The target was a PqqD family protein from an unclassified Rothia: MLYSRHRASAFTLRSDVESTENFETDCLYIANLETSVISIIDGVGIAIWNLLEEPIEDIDLIAAVAQIFGETSEVVAEGTLTFLEHLQESGFVEIQ

The starting binder was an 88-residue minibinder: SPFFNFYQPNVGEYPPIARFFAEQIVEALAAGEKKKAARVITASVEIAMSIENVKEREKFIKIVEEILKKRGLPEALEEFRKLVKENQ

This is the structural model for those sequences.
């Protein structure tokens, strides 16, 4: 399935909207500006969100996540698809 | 799996979220997208009203107002204040 960011989605790194730099790792704030739903993403989820900058097939997204984290597609497939499902259910991504 | 964290904001995270939404209003207006700007203003009020703690809600509202004032957006500031008043 071909996934893309929802057209009403917006995002920012916490480091870009926080006045201090005293956090160990960064996170991503994402929002659907039509529904006012906000979520926080960290870790592998940030990489997945970055890979969604352009429309991408789920199989290609899984392969890219595997490559980035030095794993096989088999290791990351279920977790990646579960995360995409959560993003889609929350209104942050679309299936085209 | 330790790969995925997907969660909702807590109380301490509302100030950066106020800045995030205020910047989205600024960006929409700079792009000439008035309909989008109006929706983001409404979204900011909806989030503010969802904050149960009065002091944190007032802090969120003040941050949005200060950014809109600083960026010279009096029409957006007036609309935001109007919606806040209507929802209190």
């Amino acid at each position: 399935m071909l996934y893309s960011r929802h057209r009403a989605s917006a995002f920012t790194l916490r480091s870009d909207v926080e006045s201090t730099e005293n956090f160990e790792t960064d996170c991503l704030y994402i929002a659907n500006l039509e529904t006012s739903v906000i979520s926080i993403i960290d870790g592998v989820g940030i990489a997945i969100w970055n890979l969604l900058e352009e429309p991408i097939e789920d199989i290609d997204l899984i392969a890219a996540v595997a490559q980035i984290f030095g794993e096989t597609s088999e290791v990351v497939a279920e977790g990646t698809l579960t995360f995409l499902e959560h993003l889609q259910e929350s209104g942050f991504v679309e299936i085209q | 799996s330790p790969f995925f964290n997907f969660y909702q904001p807590n109380v301490g995270e509302y100030p950066p979220i106020a800045r995030f939404f205020a910047e989205q209003i600024v960006e929409a207006l700079a792009a000439g997208e008035k309909k989008k700007a109006a929706r983001v203003i409404t979204a900011s009020v909806e989030i503010a009203m969802s904050i149960e703690n009065v002091k944190e809600r007032e802090k969120f509202i003040k941050i949005v107002e200060e950014i809109l004032k600083k960026r010279g957006l009096p029409e957006a500031l007036e609309e935001f204040r109007k919606l806040v008043k209507e929802n209190q």

The site had two parts. The binder's N-terminal loop ran along the target's strand at Ile40 and laid Phe3, Phe4 and Phe6 on a largely hydrophobic surface around target Val44 and Phe83. Two binder helices covered the target's sheet, including Tyr29, Ala31 and Ile38, and reached the loop bearing Leu33. All structures and outcomes here were computed, and none of these binders was made or assayed. Each step applied one or two substitutions to the working design, meaning the best binder so far.

The first step changed tyrosine 7 to histidine and phenylalanine 21 to tyrosine. Tyr7 had lain against target Ile40, sharing a backbone hydrogen bond, while Phe21 touched target Ala31, Leu33 and Ile38. Predicted affinity was lower, and the pair was dropped. His7 preserved the Ile40 contacts, but Tyr21 kept only Leu33, suggesting that a hydroxyl suited this nonpolar patch poorly.

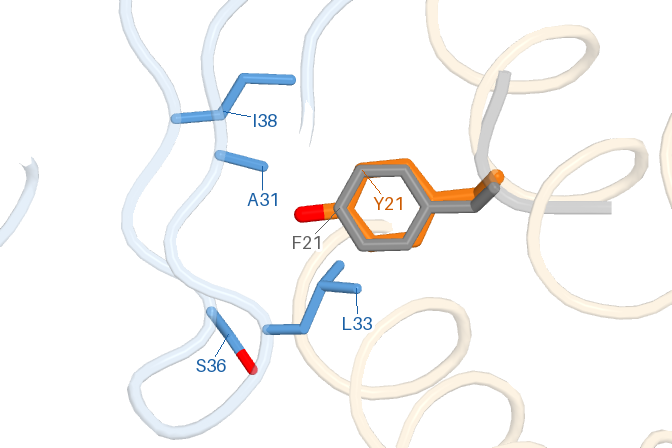
Phenylalanine 21 to tyrosine, with the old side chain gray, the new one orange, and target Ala31, Leu33 and Ile38 blue. In every panel, a dashed line is a polar contact in that particular model; a bond that most other predictions lack is treated as absent in the text.

Next came glutamine 8 to valine with arginine 39 to lysine. Gln8 had only grazed the target's strand, whereas Arg39, in the second helix, hydrogen-bonded to the backbone of target Leu33 and Glu34. The pair was predicted to be severely damaging. No reliable bound arrangement emerged, so the contacts could not show which substitution was responsible.

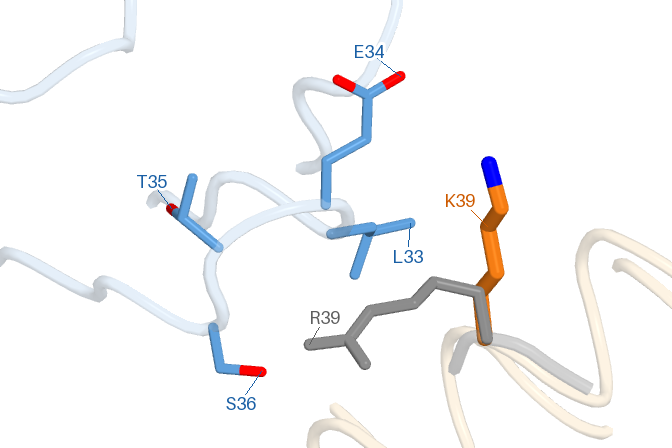
Arginine 39 to lysine beside target Leu33 and Glu34.

Proline 9 to leucine altered a loop residue that rested on target Ile38 and Ile40. Predicted binding was greatly reduced, and the binder could not be placed with confidence. Proline restricts backbone rotation, so it may have held the loop in shape along the target's strand, something leucine's hydrophobicity could not replace.

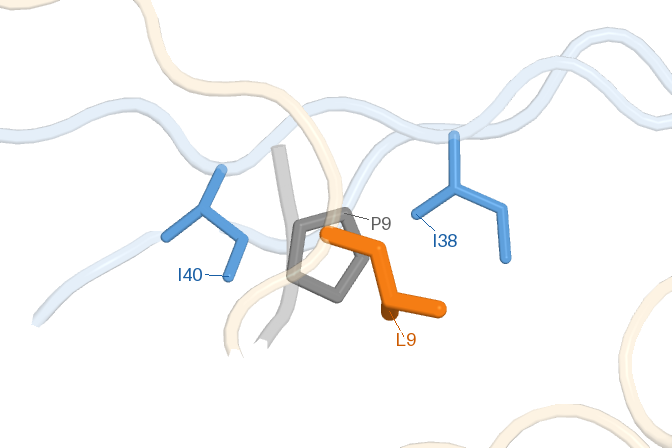
Proline 9 to leucine near target Ile38 and Ile40.

In the second helix, glutamate 46 to glycine was paired with isoleucine 47 to threonine. Glu46 had hydrogen-bonded to target Ser36, and Ile47 had leaned on target Ile38. Predicted affinity fell. Thr47 found a hydrogen bond to the Ser36 backbone, but both original contacts were gone. The new bond probably could not repay those losses, and glycine may also have loosened the helix.

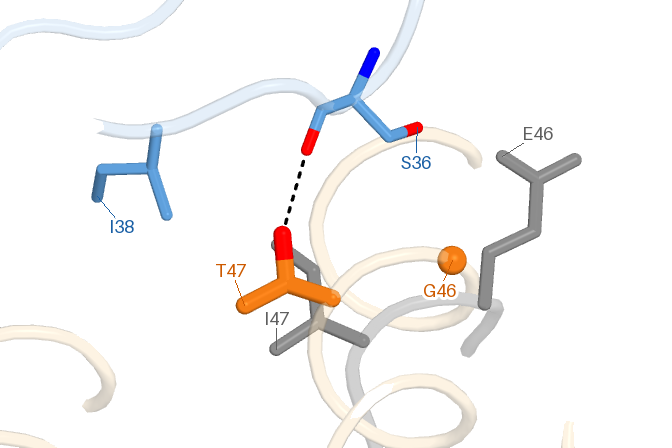
Glutamate 46 to glycine and isoleucine 47 to threonine, with target Ser36 and Ile38.

Arginine 39 to lysine was then tried alone, again replacing the side chain bonded to the backbone of target Leu33 and Glu34. Predicted affinity was far lower, with no dependable model of the complex. This substitution was therefore enough to account for the second step's result. Lysine keeps the positive charge, so arginine's reach and its several hydrogen-bond donors were likely what mattered.

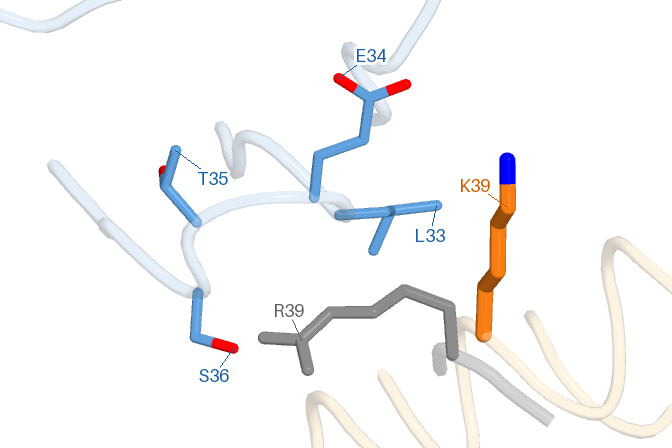
Arginine 39 to lysine facing target Leu33, Glu34, Thr35 and Ser36.

Another step combined glutamate 13 to leucine with alanine 43 to serine. Both old residues had made only glancing contact, Glu13 near target Tyr29 and Ile40, and Ala43 near target Leu33 and Ser36. The combination was predicted to be damaging. Leu13 reached Ile40, and Ser43 hydrogen-bonded to Ser36 and the Leu33 backbone, but the first helix lost some packing on target Val17 and Tyr29. Added hydrogen bonds need not help, since polar groups must give up water to form them.

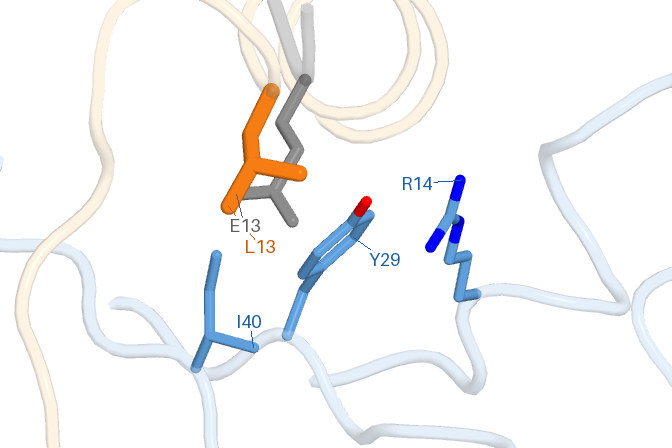
Glutamate 13 to leucine among target Arg14, Tyr29 and Ile40.

Proline 16 to serine changed a first-helix residue that sat against target Val17 and Tyr29. Predicted binding improved, and this became the working design. Ser16 kept the Tyr29 contact and hydrogen-bonded to target Glu18. Binder Glu13 gained a hydrogen bond to Tyr29, while binder Arg19 lost its bond to the Val17 backbone. Either the new bonds or relief from proline's constraint on the helix could explain the gain.

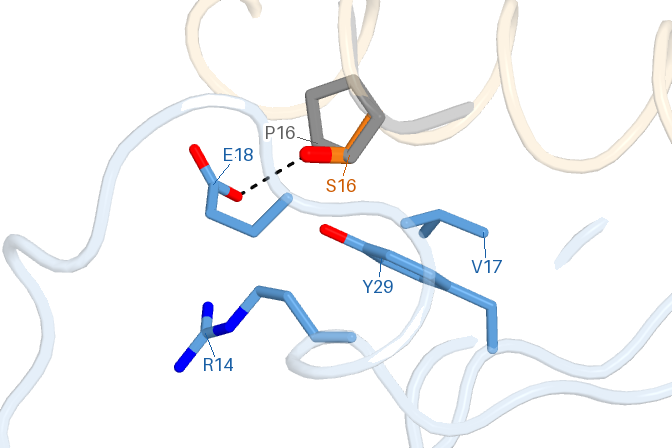
Proline 16 to serine beside target Val17, Glu18 and Tyr29.

Tyrosine 7 to phenylalanine removed the hydroxyl from the loop residue paired with target Ile40. Predicted binding was essentially unchanged, and Tyr7 stayed. Phe7 made the same backbone hydrogen bond and the same packing contact, so the hydroxyl appeared to contribute little.

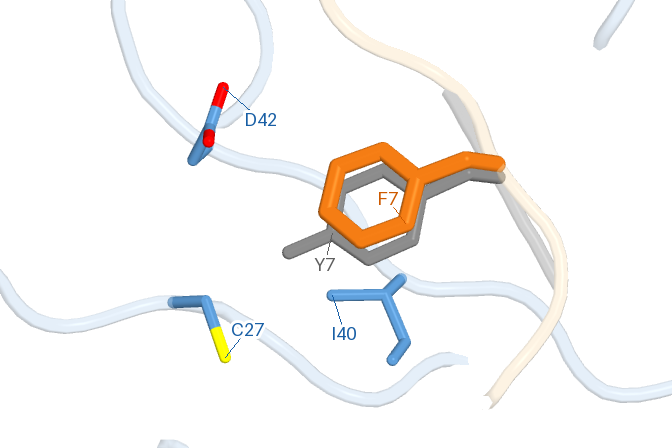
Tyrosine 7 to phenylalanine near target Ile40 and Asp42.

Phenylalanine 20 to tryptophan came with isoleucine 47 to lysine. From the first helix, Phe20 had nestled among target Ala10, Phe11, Thr12, Tyr29 and Ala31, while Ile47 touched target Ile38. Predicted affinity dropped sharply, and no trustworthy complex was obtained. Tryptophan may have been too large for the pocket, or lysine's charge unwelcome beside Ile38.

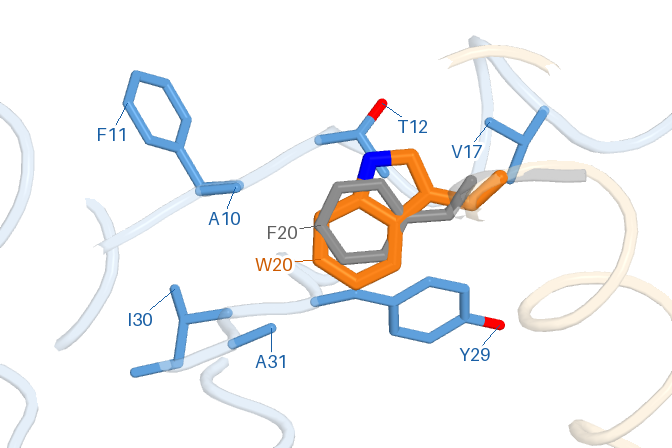
Phenylalanine 20 to tryptophan among target Ala10, Thr12, Tyr29 and Ala31.

The next step made two substitutions, phenylalanine 6 to isoleucine and glutamate 46 to tyrosine. Phe6 had occupied a pocket formed by target Ser39, Phe83, Leu87, Ser90 and Phe92, and Glu46 had bonded to target Ser36. The pair was predicted to be tolerated but was not adopted. Ile6 traded Leu87 and Ser90 for target Ile41 and His86, and Tyr46 rested on Ser36 without a hydrogen bond. The pocket apparently did not require an aromatic ring.

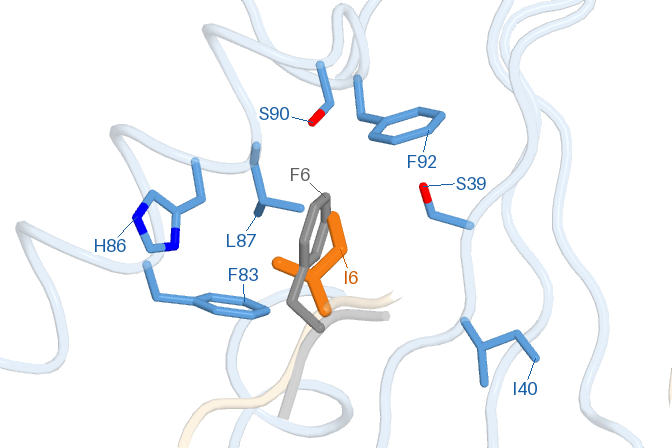
Phenylalanine 6 to isoleucine, with target Ser39, Phe83, His86 and Phe92.

Phenylalanine 3 to leucine was combined with phenylalanine 21 to tyrosine. Phe3 had touched target Val44, and Phe21 had covered target Ala31, Leu33 and Ile38. Predicted binding was reduced. Both new residues kept those partners, Leu3 added a backbone hydrogen bond to Val44, and binder Pro9 lost Ile38, so the contacts explained little. Both designs carrying Tyr21 had fared worse, consistent with a cost for burying its hydroxyl, though it was never tried alone.

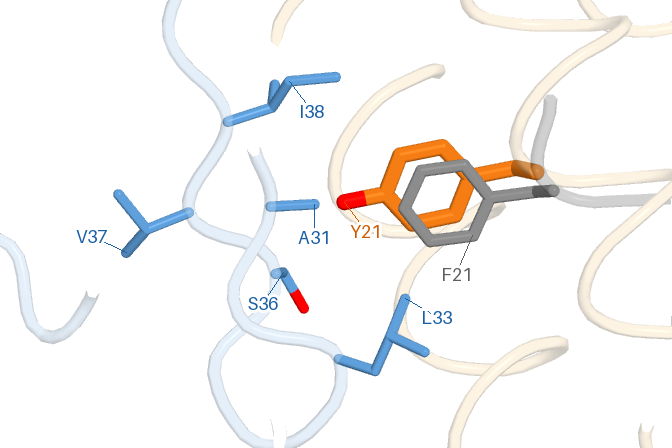
Phenylalanine 21 to tyrosine over target Ala31, Leu33 and Ile38.

Then came phenylalanine 4 to tryptophan and isoleucine 17 to alanine. Phe4 had lain on the target's helices at Ile48, Gly79, Thr80 and Phe83, while Ile17 bridged target Tyr29 and Ile38. Predicted affinity was much lower. Trp4 retained most of the old contacts, but Ala17 scarcely reached either partner, and binder Glu13 lost its bond to Tyr29. A gap beneath the first helix was a plausible cause, although tryptophan's bulk may have contributed.

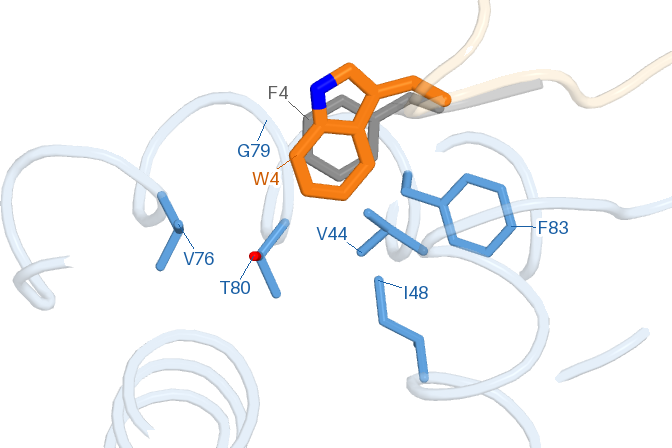
Phenylalanine 4 to tryptophan near target Val44, Ile48, Gly79 and Phe83.

Two loop neighbours changed together, asparagine 5 to glycine and phenylalanine 6 to methionine. Asn5 had hydrogen-bonded to target Asp42, and Phe6 had filled the pocket beside target Phe83. The pair was predicted to be advantageous, and both entered the working design. Gly5 made a backbone hydrogen bond with Asp42, while Met6 touched target Ser39, Ile41, Phe83, His86 and Phe92. A freer backbone and a pliable side chain may have let the loop settle more comfortably, but their contributions were not separated.

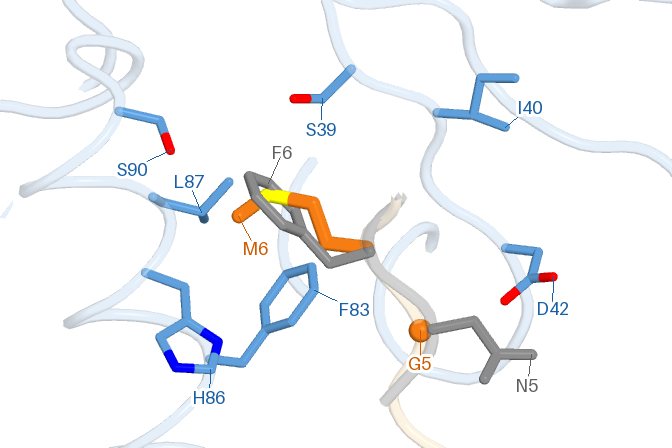
Asparagine 5 to glycine and phenylalanine 6 to methionine, with target Asp42, Phe83 and His86.

Phenylalanine 20 to isoleucine was tried with isoleucine 47 to phenylalanine. Phe20 still sat in its pocket by target Tyr29 and Ala31, whereas Ile47 now only brushed target Ser36. Predicted binding was greatly reduced, leaving the binder's position uncertain. A shorter, branched side chain probably could not fill the space of a flat ring, though crowding at position 47 was also possible.

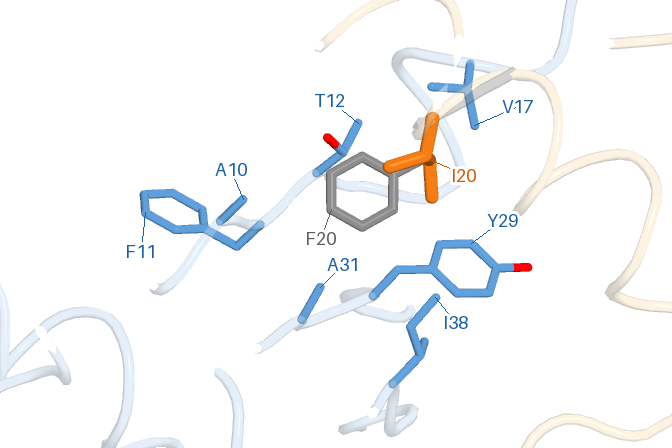
Phenylalanine 20 to isoleucine among target Ala10, Thr12, Tyr29 and Ala31.

Serine 16 to glycine was paired with alanine 43 to valine. Ser16 had bonded to target Glu18 and touched target Tyr29, while Ala43 hardly reached target Leu33 and Ser36. Predicted affinity was higher, and both substitutions were carried forward. Val43 packed against Leu33 and Ser36, plausibly filling space that alanine had left open. Gly16 made almost no contact, so serine's hydrogen bond was dispensable here, and the earlier gain may have come from removing proline.

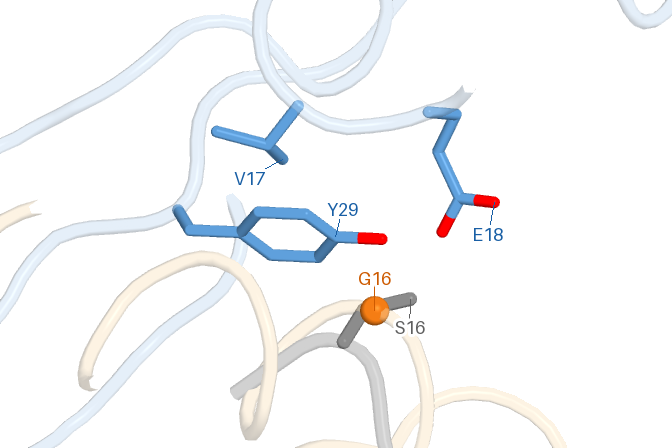
Serine 16 to glycine beside target Val17, Glu18 and Tyr29.

The following step changed glutamate 23 to aspartate and glutamate 46 to leucine. Glu23 had rested on target Val17, and Glu46 had hydrogen-bonded to target Ser36. This was predicted to be damaging. Both new side chains only skimmed those partners, and binder Phe3 lost packing on the target's helices. Because tyrosine at position 46 had been tolerated in another pair without the bond, its loss alone seemed an incomplete explanation.

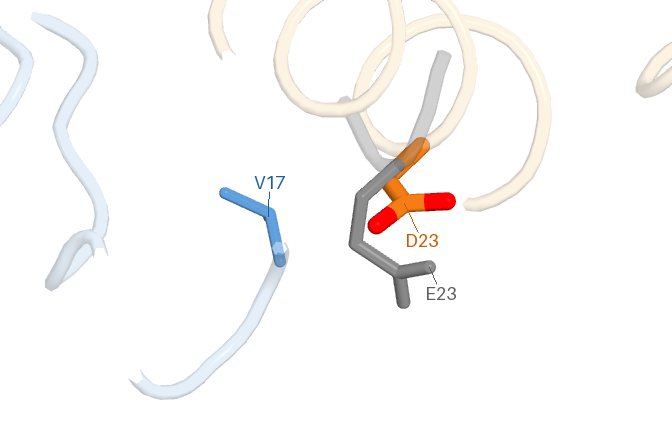
Glutamate 23 to aspartate next to target Val17.

Glycine 5 to phenylalanine accompanied phenylalanine 20 to isoleucine. In the working design Gly5 lay only loosely near target Asp42 and Phe83, while Phe20 had added target Ile30 to its pocket contacts. Predicted affinity was far lower. Phe5 gained a backbone bond with Asp42 and touched target Val44, Gly45 and Phe83, but Ile20 kept only target Thr12 and Tyr29. As with the earlier Ile20 design, an underfilled pocket was a likely cause.

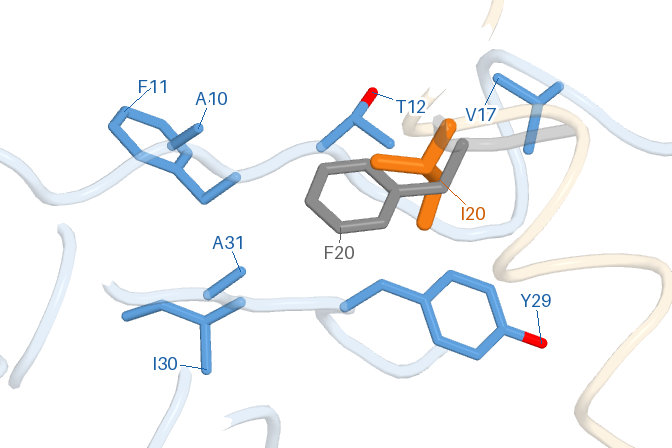
Phenylalanine 20 to isoleucine, with target Ala10, Thr12, Tyr29 and Ile30.

Phenylalanine 3 to tyrosine was combined with glycine 5 to asparagine. Phe3 by now spanned target Val44, Ile48, Val65, Val76 and Gly79, and Gly5 lightly touched target Asp42. Predicted binding was about the same, so the working design was retained. Tyr3 left that patch for target Gly43 and a backbone bond with Val44, while Asn5 hydrogen-bonded to Asp42. Binder Phe4 moved onto target Ile48, Gly79 and Thr80, suggesting that neighbouring rings could stand in for each other.

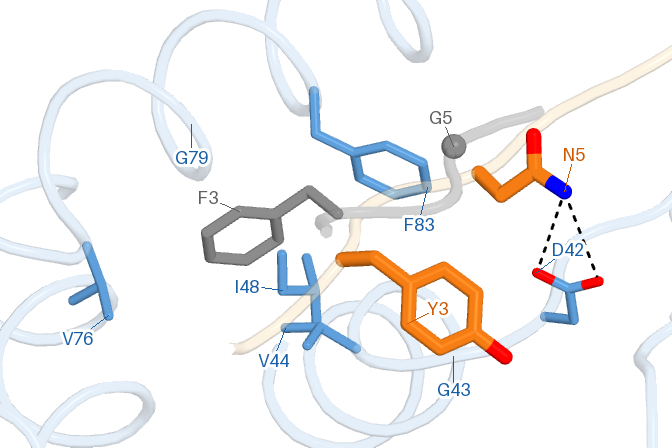
Phenylalanine 3 to tyrosine and glycine 5 to asparagine near target Asp42, Val44 and Ile48.

The best design overall carried asparagine 5 to glycine, phenylalanine 6 to methionine, proline 16 to glycine and alanine 43 to valine. Its interface was modelled with confidence, and its predicted affinity was far higher than that of the starting binder.

Its sequence was: SPFFGMYQPNVGEYPGIARFFAEQIVEALAAGEKKKAARVITVSVEIAMSIENVKEREKFIKIVEEILKKRGLPEALEEFRKLVKENQ

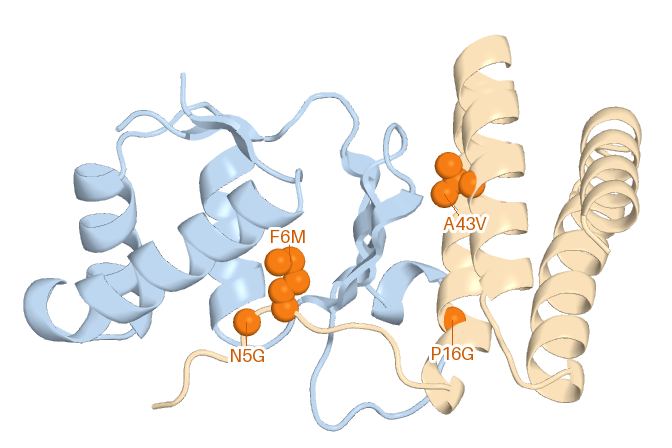
The final complex, with the target pale blue, the binder pale orange and the side chains that differ from the start as orange spheres.

Against this target, the predictions favored a binder that covered the sheet with closely fitting nonpolar side chains: phenylalanine at 20 and 21, isoleucine at 17 and 47, and valine at 43. That evidence came from paired substitutions, with the strongest case for Phe20. Single substitutions gave firmer support to Pro9, which probably shaped the loop, and to Arg39 beside target Leu33, where lysine could not serve.

In the binder's loop, the predictions favored backbone pairing with target Ile40 through position 7, where tyrosine or phenylalanine sufficed. They also favored a ring from position 3 or 4 on the patch around target Ile48, and a hydrophobic residue such as methionine at 6. Position 5 accepted glycine or asparagine, and position 16 did best with a small residue in place of proline. The changes to avoid were replacing Pro9 or Arg39, resizing Phe20 and, less certainly, adding a hydroxyl at 21 or 43, shrinking Ile17, or putting a polar or bulky side chain at 47.